# Fitting a nanobody to a carboxymuconolactone decarboxylase family protein

The target is a carboxymuconolactone decarboxylase family protein from Bacteroidota: MKDKPPKRFQQFTEKYPEIAKAYFELGEAVHKAGPLDDRTRALVKIAISGASRQEGGFHAHVRKARMLGISKEEIQHVVLLSLPTLGFPTMMMLLSWVDDVFDKD

The starting nanobody, numbered sequentially along its chain, is: DVQLVESGGGLVQAGGSLRLSCAASGFLLSYYWMYWGRQAPGKGREWVSGIEPGTSSTAYASSVKGRFTISRDNAKNTLYLQMNNLKPEDTALYYCAREDIFFPRSSKLYWGQGTQVTVSS

In silico complex, binder last:
């Protein structure tokens, strides 16, 4: 690794360990709370992270969806569904974030 | 500071099993998206499996689903890949990766050096 990993998240979790623990426990509780299958959860989380403009999270959820066998075309359709609500520039940005995963991986 | 050190590779006959380890130092692996990838000679890198931070949610490439299991041991700060029913096409350099999703502009992946798995017919 030539570039050093960023330390801000690690420093946060070390300074506020109870907040970090609670945050990840909330995630697990939410993950288990309902009947959606892995495929459906992955598609929904792509939409949520995209709408929130969380590039790192969006990339991770697209990567997971790809590993689950979800096609690029299906993922792009999730992004297209955002157009009437999020607008054209945001939807185009999200399409480019899909390409980031499929072109770099 | 941050290191990922893979081990557990080797030569095994088809149908056999191996367990790979990825020892993490300098960070708590349970707080990151963690992955296994592999690269066969003369081929591009391919994803094998991933595990989400803070959850037991996992994903597998179709070529390994049902045969490989990703897991982690937070007490040892170690990621595992249990590989069963190995096939010659599983021959590759296997490496783990950490994904930093809170990087300001994009995610970053940090890879280990890898451990070789060779499956003979």
């Amino acid at each position: 690794m030539k570039d050093k990993p960023p330390k801000r998240f690690q420093q946060f979790t070390e300074k506020y360990p109870e907040i970090a623990k609670a945050y990840f426990e909330l995630g697990e509780a939410v993950h288990k709370a309902g009947p959606l299958d892995d495929r459906t959860r992955a598609l929904v989380k792509i939409a949520i992270s995209g709408a929130s403009r969380q590039e790192g999270g969006f990339h991770a959820h697209v990567r997971k969806a790809r590993m689950l066998g979800i096609s690029k075309e299906e993922i792009q359709h999730v992004v297209l569904l955002s157009l009437p609500t999020l607008g054209f520039p945001t939807m185009m940005m999200l399409l480019s974030w899909v390409d980031d995963v499929f072109d770099k991986d | 500071d941050v290191q990922l050190v893979e081990s557990g590779g080797g030569l095994v006959q088809a149908g056999g099993s191996l367990r790979l380890s990825c020892a993490a130092s300098g960070f708590l692996l349970s707080y990151y998206w963690m992955y296994w990838g592999r690269q066969a000679p003369g081929k591009g890198r391919e994803w094998v499996s991933g595990i989400e931070p803070g959850t037991s949610s996992t994903a597998y490439a179709s070529s390994v689903k049902g045969r490989f299991t990703i897991s982690r041991d937070n007490a040892k700060n170690t990621l595992y890949l249990q590989m069963n029913n190995l096939k010659p096409e599983d021959t590759a350099l296997y490496y783990c990766a950490r994904e930093d999703i809170f990087f300001p502009r994009s995610s970053k992946l940090y890879w280990g050096q890898g451990t070789q798995v060779t499956v003979s017919s």

All structures and binding outcomes here come from computation, not experiment.

## Across the three binding loops

Trial 1 makes the swaps Y31I, I101L and F103P. Binder Tyr31 rests against target Phe9, Thr13, Ala20 and Phe24, binder Ile101 against target Gly56 and Gly57, and binder Phe103 against target Pro6. Does this variant improve binding?

Result: No, a large predicted regression, with no reliable placement on the target. Isoleucine may cover the hydrophobic patch less well than tyrosine. As in any trial that brings no gain, the swaps are dropped.

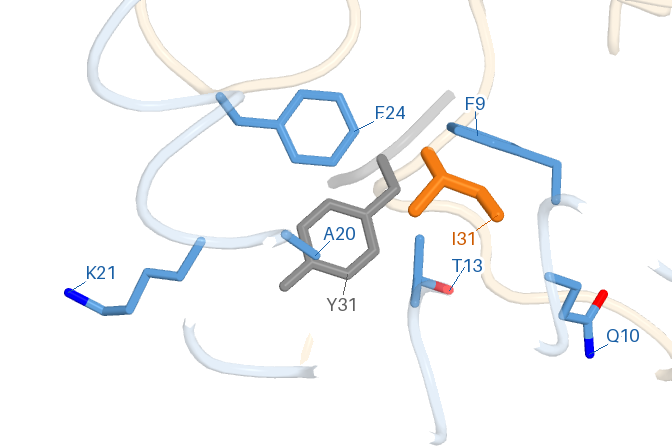
Y31I beside target Phe9, Thr13, Ala20 and Phe24, with the old side chain gray, the new one orange and the target blue. The close-ups each come from a single predicted structure, whose polar contacts are dashed; a bond that most other predictions lack is treated as absent in the text.

Trial 2 tries S57M, A59V and S106M. Binder Ser57 touches target His31 and hydrogen-bonds to target Lys64. Binder Ala59 meets target Lys64, Met67 and Leu68, while binder Ser106 grazes target Glu55 and His59. Should we expect binding to hold or change?

Result: A predicted change, much for the worse. Val59 keeps its target neighbors and Met106 settles against target Glu55, but Met57 loses the hydrogen bond, and several other contacts slip. Methionine may be too greasy for this polar site.

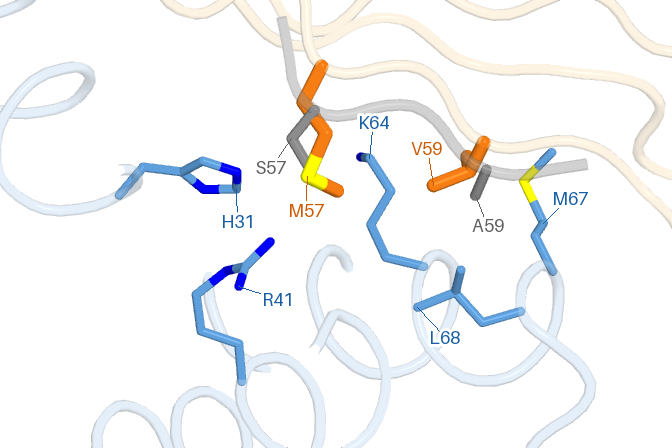
A59V and S57M with target His31, Lys64, Met67 and Leu68.

Trial 3 combines Y35Q, P53L and I101H. Binder Tyr35 lies against target Arg63 and Met67, binder Pro53 against target Phe24, and binder Ile101 over target Gly56 and Gly57. What is the expected outcome?

Result: Probably greatly diminished binding, and no dependable bound structure emerges. Disturbing all three loops may cost too much packing, though no single swap can be blamed.

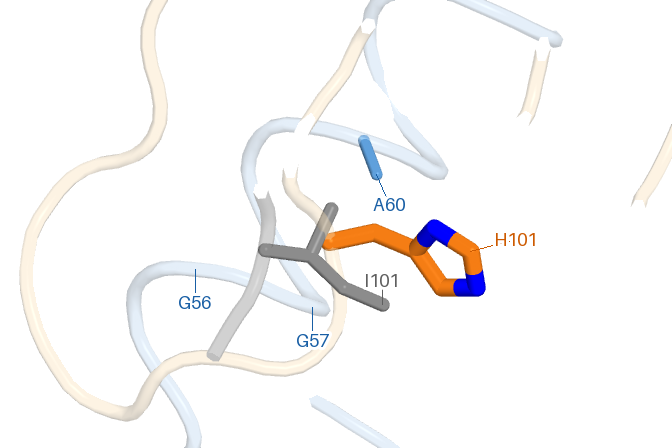
I101H near target Gly56, Gly57 and Ala60.

Trial 4 brings Y31F, S56D and R105F. Binder Tyr31 covers the target's Phe9 and Phe24 patch, the backbone of binder Ser56 hydrogen-bonds to target Glu28, and binder Arg105 brushes target Glu55. How would engagement change?

Result: It weakens sharply in the prediction, leaving the binder's position uncertain. The new aspartate might repel target Glu28, so this does not show that the tyrosine's hydroxyl is essential.

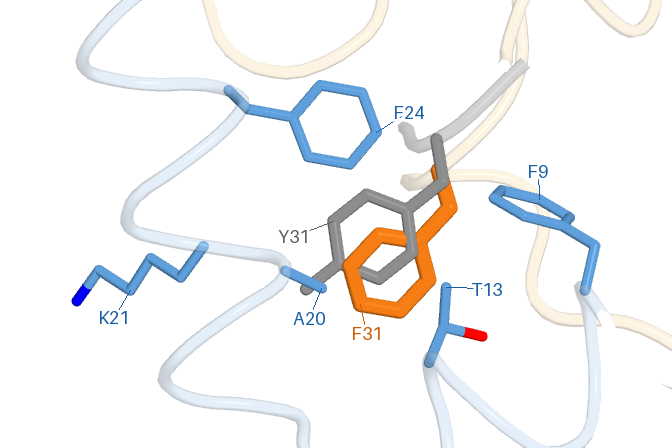
Y31F among target Phe9, Thr13, Ala20 and Phe24.

Trial 5 pairs T55S with R105Y. Binder Thr55 leans on target Glu28, and binder Arg105 only just reaches target Glu55. Is the variant tighter or looser than the best design so far?

Result: Much looser, as modelled. Binder Ser55 only skims target Glu28, binder Tyr105 grazes target Gly56, and binder Ser107 loses its hydrogen bond to target His59. Threonine's methyl group may supply useful packing, and tyrosine may shift CDR3.

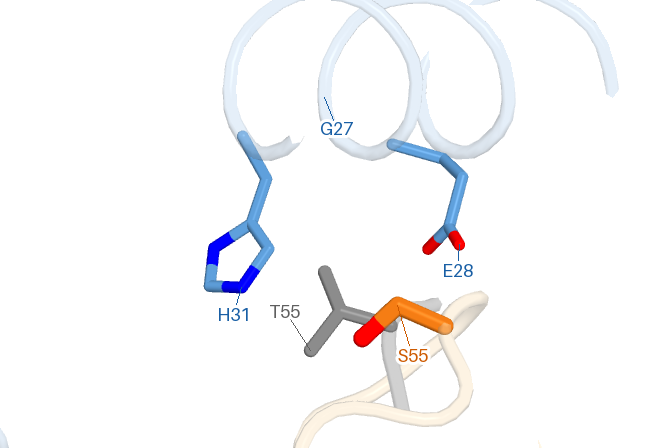
T55S alongside target Gly27, Glu28 and His31.

## CDR2 and CDR3 against the target's helices

Trial 6 introduces S57D, F103G and S106P. Binder Ser57 contacts target His31 and Lys64, binder Phe103 rests on target Pro6, and binder Ser106 skims target Glu55 and His59. Does this variant bind more or less avidly?

Result: More avidly, by prediction, and all three swaps carry forward. Binder Asp57 forms salt bridges with target Arg41, Lys45 and Lys64. Binder Gly103 largely releases target Pro6, which binder Pro104 takes up, and binder Thr55 gains target Gly27. A negative charge facing a positive cluster is a plausible reason, although it is not tested alone.

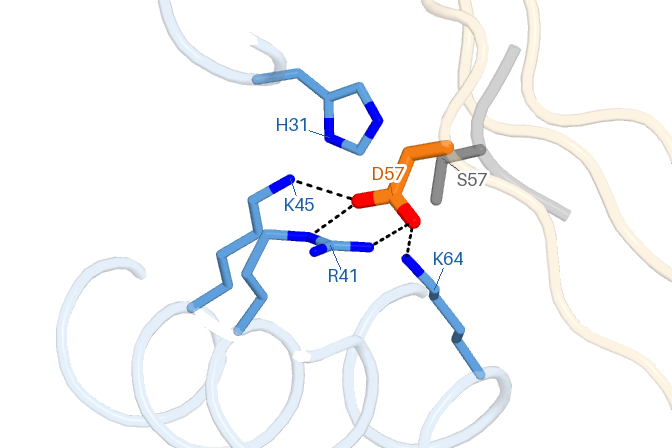
S57D with target His31, Arg41, Lys45 and Lys64.

Trial 7 tests I101W, K108E and L109I. Binder Ile101 covers target Gly56 and Gly57, while binder Lys108 and Leu109 lightly touch target Asp3 and Arg63, respectively. Is this an improvement?

Result: No, a computed regression. Binder Trp101 reaches target Phe24 and makes a backbone hydrogen bond with target Gly57, while the other new residues stay peripheral. However, binder Ser56 loses a hydrogen bond to target Glu28, and binder Asp57 its bridge to target Lys45. These CDR2 losses may outweigh the gains.

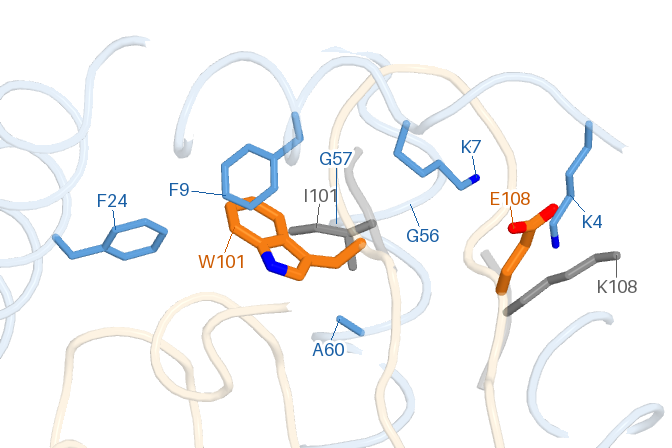
I101W and K108E with target Lys4, Phe9, Phe24 and Gly57.

Trial 8 makes T55S, D57S and I101V. Binder Thr55 touches target Gly27 and Glu28, binder Asp57 bridges the target's positive cluster, and binder Ile101 spans target Gly56 and Gly57. Should binding stay intact or change?

Result: It is predicted to change for the worse. Binder Ser57 has a hydrogen bond to target Lys64 in place of the salt bridges, binder Ser55 loses most of its packing, and binder Val101 misses target Gly57. Lost charge pairing and smaller side chains probably both matter.

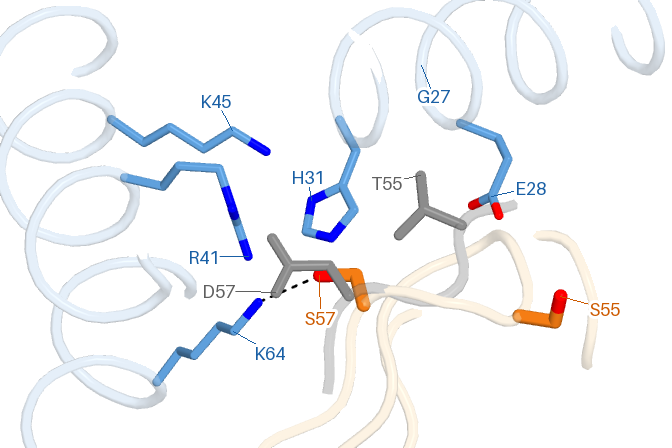
D57S and T55S near target Glu28, Arg41, Lys45 and Lys64.

Trial 9 joins P53H to D57S and I101V. Binder Pro53 sits on target Phe24, with binder Asp57 at the positive cluster and binder Ile101 over the target's glycine pair. What outcome should we expect?

Result: Probably much diminished binding. Binder His53 still meets target Phe24 and binder Val101 shifts to target Ala60, but the cluster's salt bridges vanish, as does binder Ser107's hydrogen bond to target His59. Proline's rigidity may also help shape CDR2.

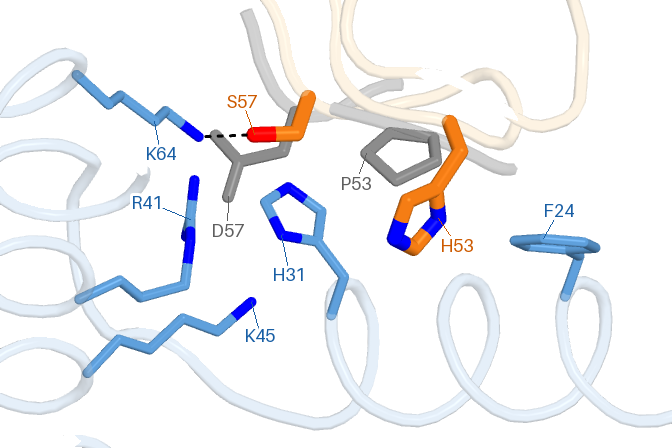
D57S and P53H with target Phe24, Arg41, Lys45 and Lys64.

Trial 10 tries G54M and P106S. Binder Gly54 makes glancing contact with target Phe24 and Glu28, as binder Pro106 does with target Glu55 and His59. How would these swaps alter engagement?

Result: Modelled engagement weakens greatly. Binder Met54 presses against target Phe24 and binder Ser106 against target Glu55, but binder Ser56 loses its hydrogen bonding to target Glu28. A long side chain in glycine's place may nudge CDR2 out of position.

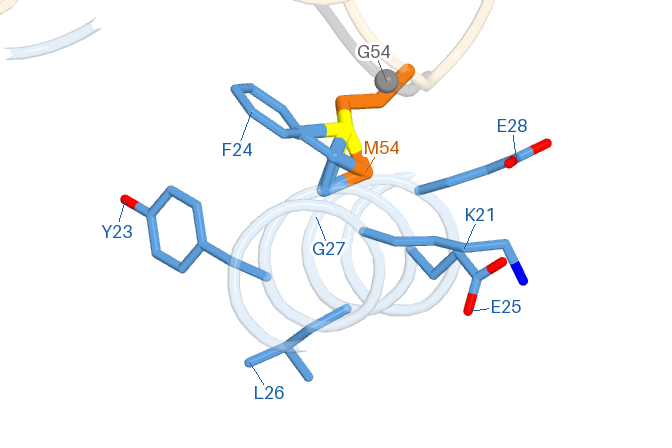
G54M beside target Phe24, Gly27 and Glu28.

Trial 11 couples I101W with P104R. Binder Ile101 lies over target Gly56 and Gly57, and binder Pro104 against target Pro6. Is this a tighter or looser binder than the best design so far?

Result: Predicted to be tighter, so both swaps are kept. Binder Trp101 meets target Phe9 and Phe24, and binder Arg104 lies along target Arg53 and Gln54, hydrogen-bonding to target Ser52's backbone. The backbones of binder Trp101, Gly103 and Arg105 bond with the target's backbone from Glu55 to Gly57. Since I101W also appears in trial 7, any benefit from its aromatic packing seems to depend on the accompanying swaps.

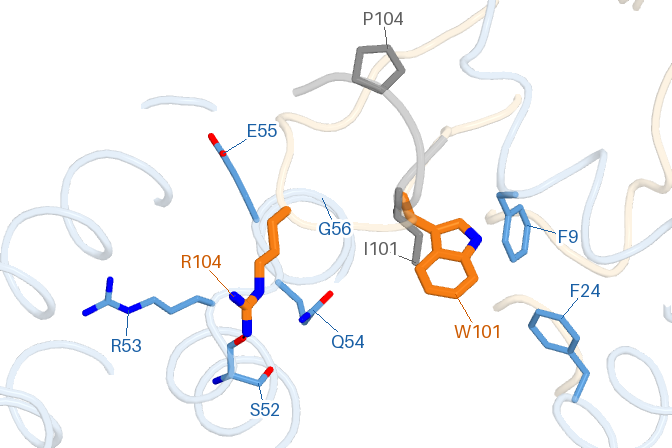
I101W and P104R with target Phe9, Phe24, Ser52, Arg53 and Gln54.

## The central face and its rim

Trial 12 makes G26T, E99Y and Y110L. Binder Gly26's backbone hydrogen-bonds to target Gln10, binder Glu99 touches target Ala60 and salt-bridges target Arg63, and binder Tyr110 rests on target Pro5. Does binding improve?

Result: No, the prediction is a large regression. Binder Thr26 keeps its bond and binder Tyr99 finds target Gly56's backbone, but the salt bridge goes and binder Leu110 has no lasting contact. Binder Gly103 also loses its backbone bonds, suggesting that CDR3 is displaced.

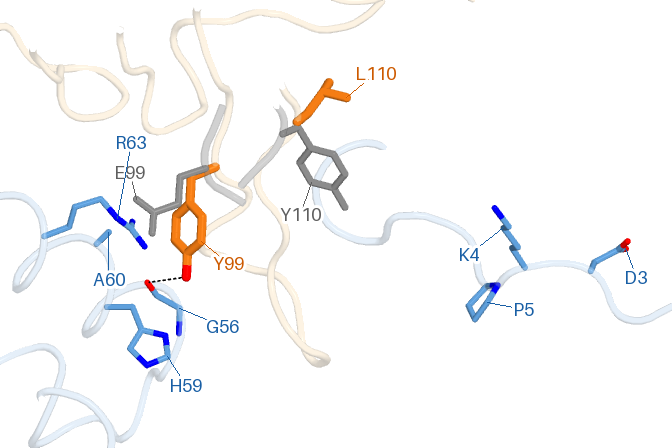
E99Y and Y110L near target Pro5, Gly56, Ala60 and Arg63.

Trial 13 introduces Y31W, P53M and A59L. Binder Tyr31 and Pro53 share the patch around target Phe24, while binder Ala59 meets target Lys64, Met67 and Leu68. Should we expect binding to change or remain intact?

Result: Expect a large change for the worse, with no trustworthy binding arrangement. Three bigger side chains may overcrowd surfaces that already fit closely.

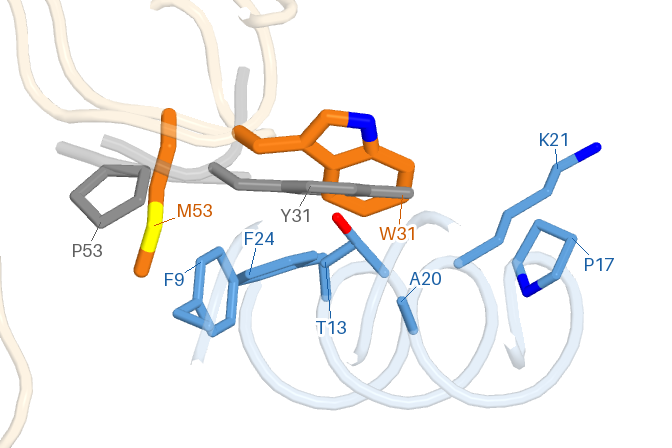
Y31W and P53M with target Phe9, Thr13, Ala20 and Phe24.

Trial 14 pairs Y31D with T58L. Binder Tyr31 covers target Phe9, Thr13, Ala20 and Phe24, and binder Thr58 brushes target Lys64 and Leu68. What is the likely binding outcome?

Result: Probably diminished binding, by prediction. Binder Asp31 hydrogen-bonds to target Thr13 but loses target Ala20, while binder Leu58 stays marginal. A small charged group likely suits this hydrophobic patch less well than tyrosine.

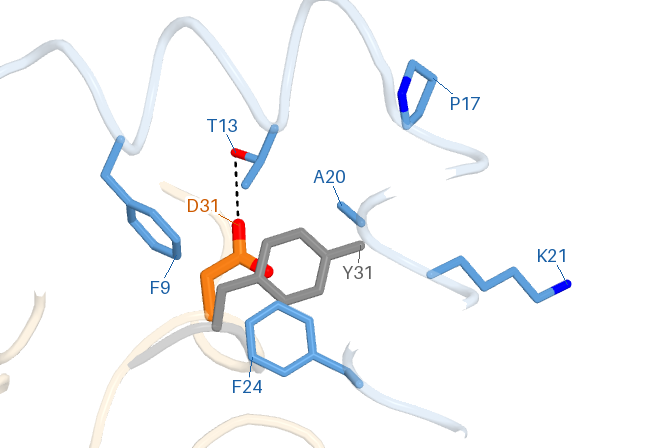
Y31D among target Phe9, Thr13, Ala20 and Phe24.

Trial 15 tests G50A and R105H. Binder Gly50 just reaches target Met67, and binder Arg105 bonds backbone to backbone with target Gly56. What happens to engagement?

Result: Computed engagement is about unchanged, and neither swap is kept. Binder Ala50 makes fuller contact with target Met67, while binder Asp57 now sits near the similarly charged target Asp38. Binder His105 preserves the backbone bond, presumably because that bond does not use arginine's side chain.

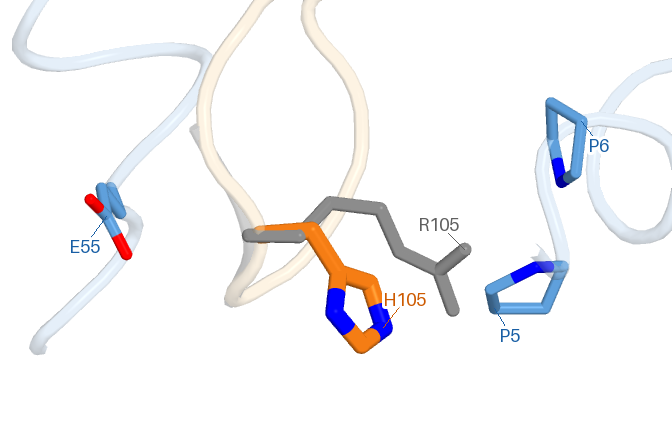
R105H near target Pro5, Pro6 and Glu55.

Trial 16 combines Y32K, Y35R and G103D. Binder Tyr32 touches target Phe9, binder Tyr35 meets target Arg63 and Met67, and binder Gly103 shares backbone bonds with target Glu55 and Gly56. How would engagement respond?

Result: It is predicted to weaken severely, and the binder cannot be placed with confidence. Repulsion is plausible, since the earlier arrangement would put arginine by target Arg63 and aspartate by target Glu55.

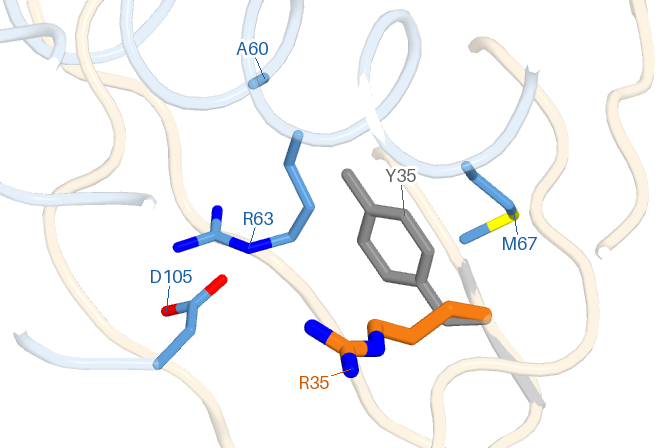
Y35R, laid onto the earlier design's pose, with target Ala60, Arg63, Met67 and Asp105.

Trial 17 brings L28T, S30N and G50V. Binder Leu28 and Ser30 have no consistent target partners, and binder Gly50 grazes target Met67. Is the variant tighter or looser?

Result: Tighter, as modelled, and all three swaps carry forward. Binder Val50 nestles against target Lys64 and Met67, and binder Thr55 gains target His31, although binder Asp57 again nears target Asp38. Binder Thr28 stays clear, and binder Asn30 only skims target Phe24. Valine may fill a gap more fully than alanine, but its contribution is not isolated.

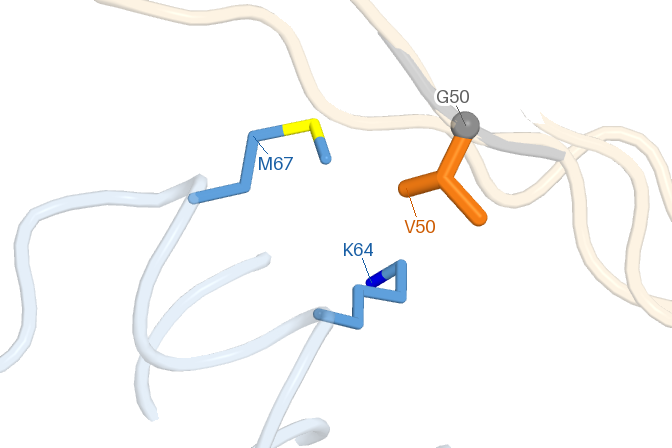
G50V beside target Lys64 and Met67.

Trial 18 tries N30R, G103Q and R104Q. Binder Asn30 skims target Phe24, binder Gly103 bonds to the backbone of target Glu55 and Gly56, and binder Arg104 follows target Ser52 to Gln54. Does the variant bind more or less avidly?

Result: Far less avidly, the prediction says. Binder Gln103 moves to target Pro6, Arg8 and Phe9, binder Gln104 disengages, and binder Arg30 merely brushes target Lys21. Binder positions 103 and 105 lose their backbone bonds, suggesting that the loop's fit relies on Gly103, Arg104 or both.

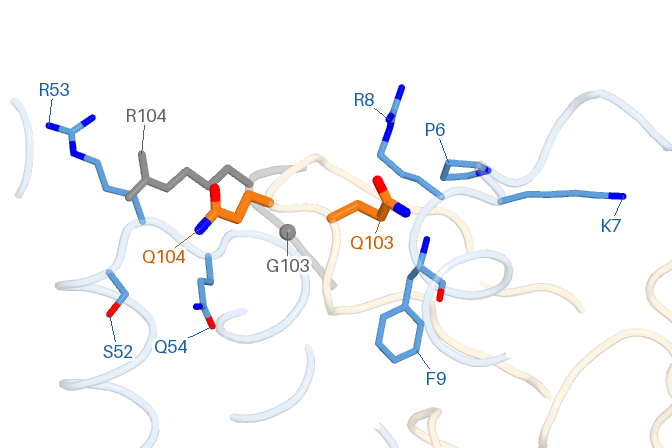
G103Q and R104Q with target Pro6, Arg8, Phe9 and Ser52 to Gln54.

## The whole interface

The best design overall comes from trial 17 and is predicted to bind far better than the start, with a confidently modelled interface. It carries L28T, S30N, G50V, S57D, I101W, F103G, P104R and S106P.

Its sequence is: DVQLVESGGGLVQAGGSLRLSCAASGFTLNYYWMYWGRQAPGKGREWVSVIEPGTSDTAYASSVKGRFTISRDNAKNTLYLQMNNLKPEDTALYYCAREDWFGRRPSKLYWGQGTQVTVSS

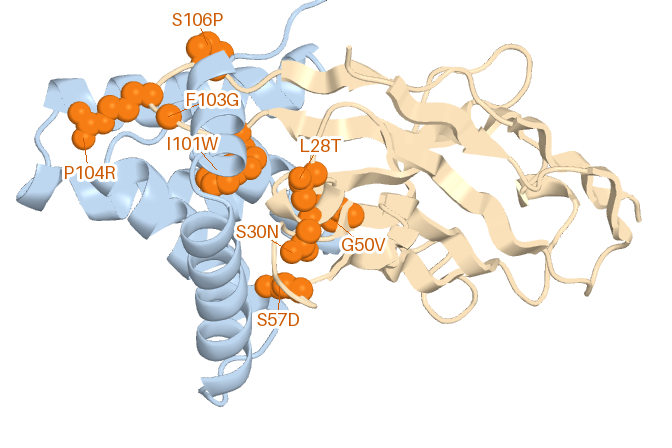
The final complex, with the target pale blue, the binder pale orange and side chains that differ from the start as orange spheres.

The predictions favor a binder that matches the target's charges and covers its hydrophobic patches, though every swap was judged in company. Acidic binder residues at 52 and 57 face the target's Arg41, Lys45 and Lys64 cluster, and binder Glu99 pairs with target Arg63. The rings of binder Tyr31, Tyr32, Pro53, Trp101 and Phe102 cover the patch around target Phe9 and Phe24. Binder Trp33, Tyr35 and Trp47, with the compact Val50 and Ala59, line the target helix from Ala60 to Leu68.

They also favor loops that lie close. Binder Gly54, Thr55 and Ser56 sit by target Glu28, while binder Gly103 and Arg104 accompany backbone pairing around target Gly56. The changes to avoid, on these predictions, are removing the binder's negative charge at 57 or 99, replacing its Tyr31, Tyr35 or Pro53, trimming its Thr55, and adding side chains at 54 or 103.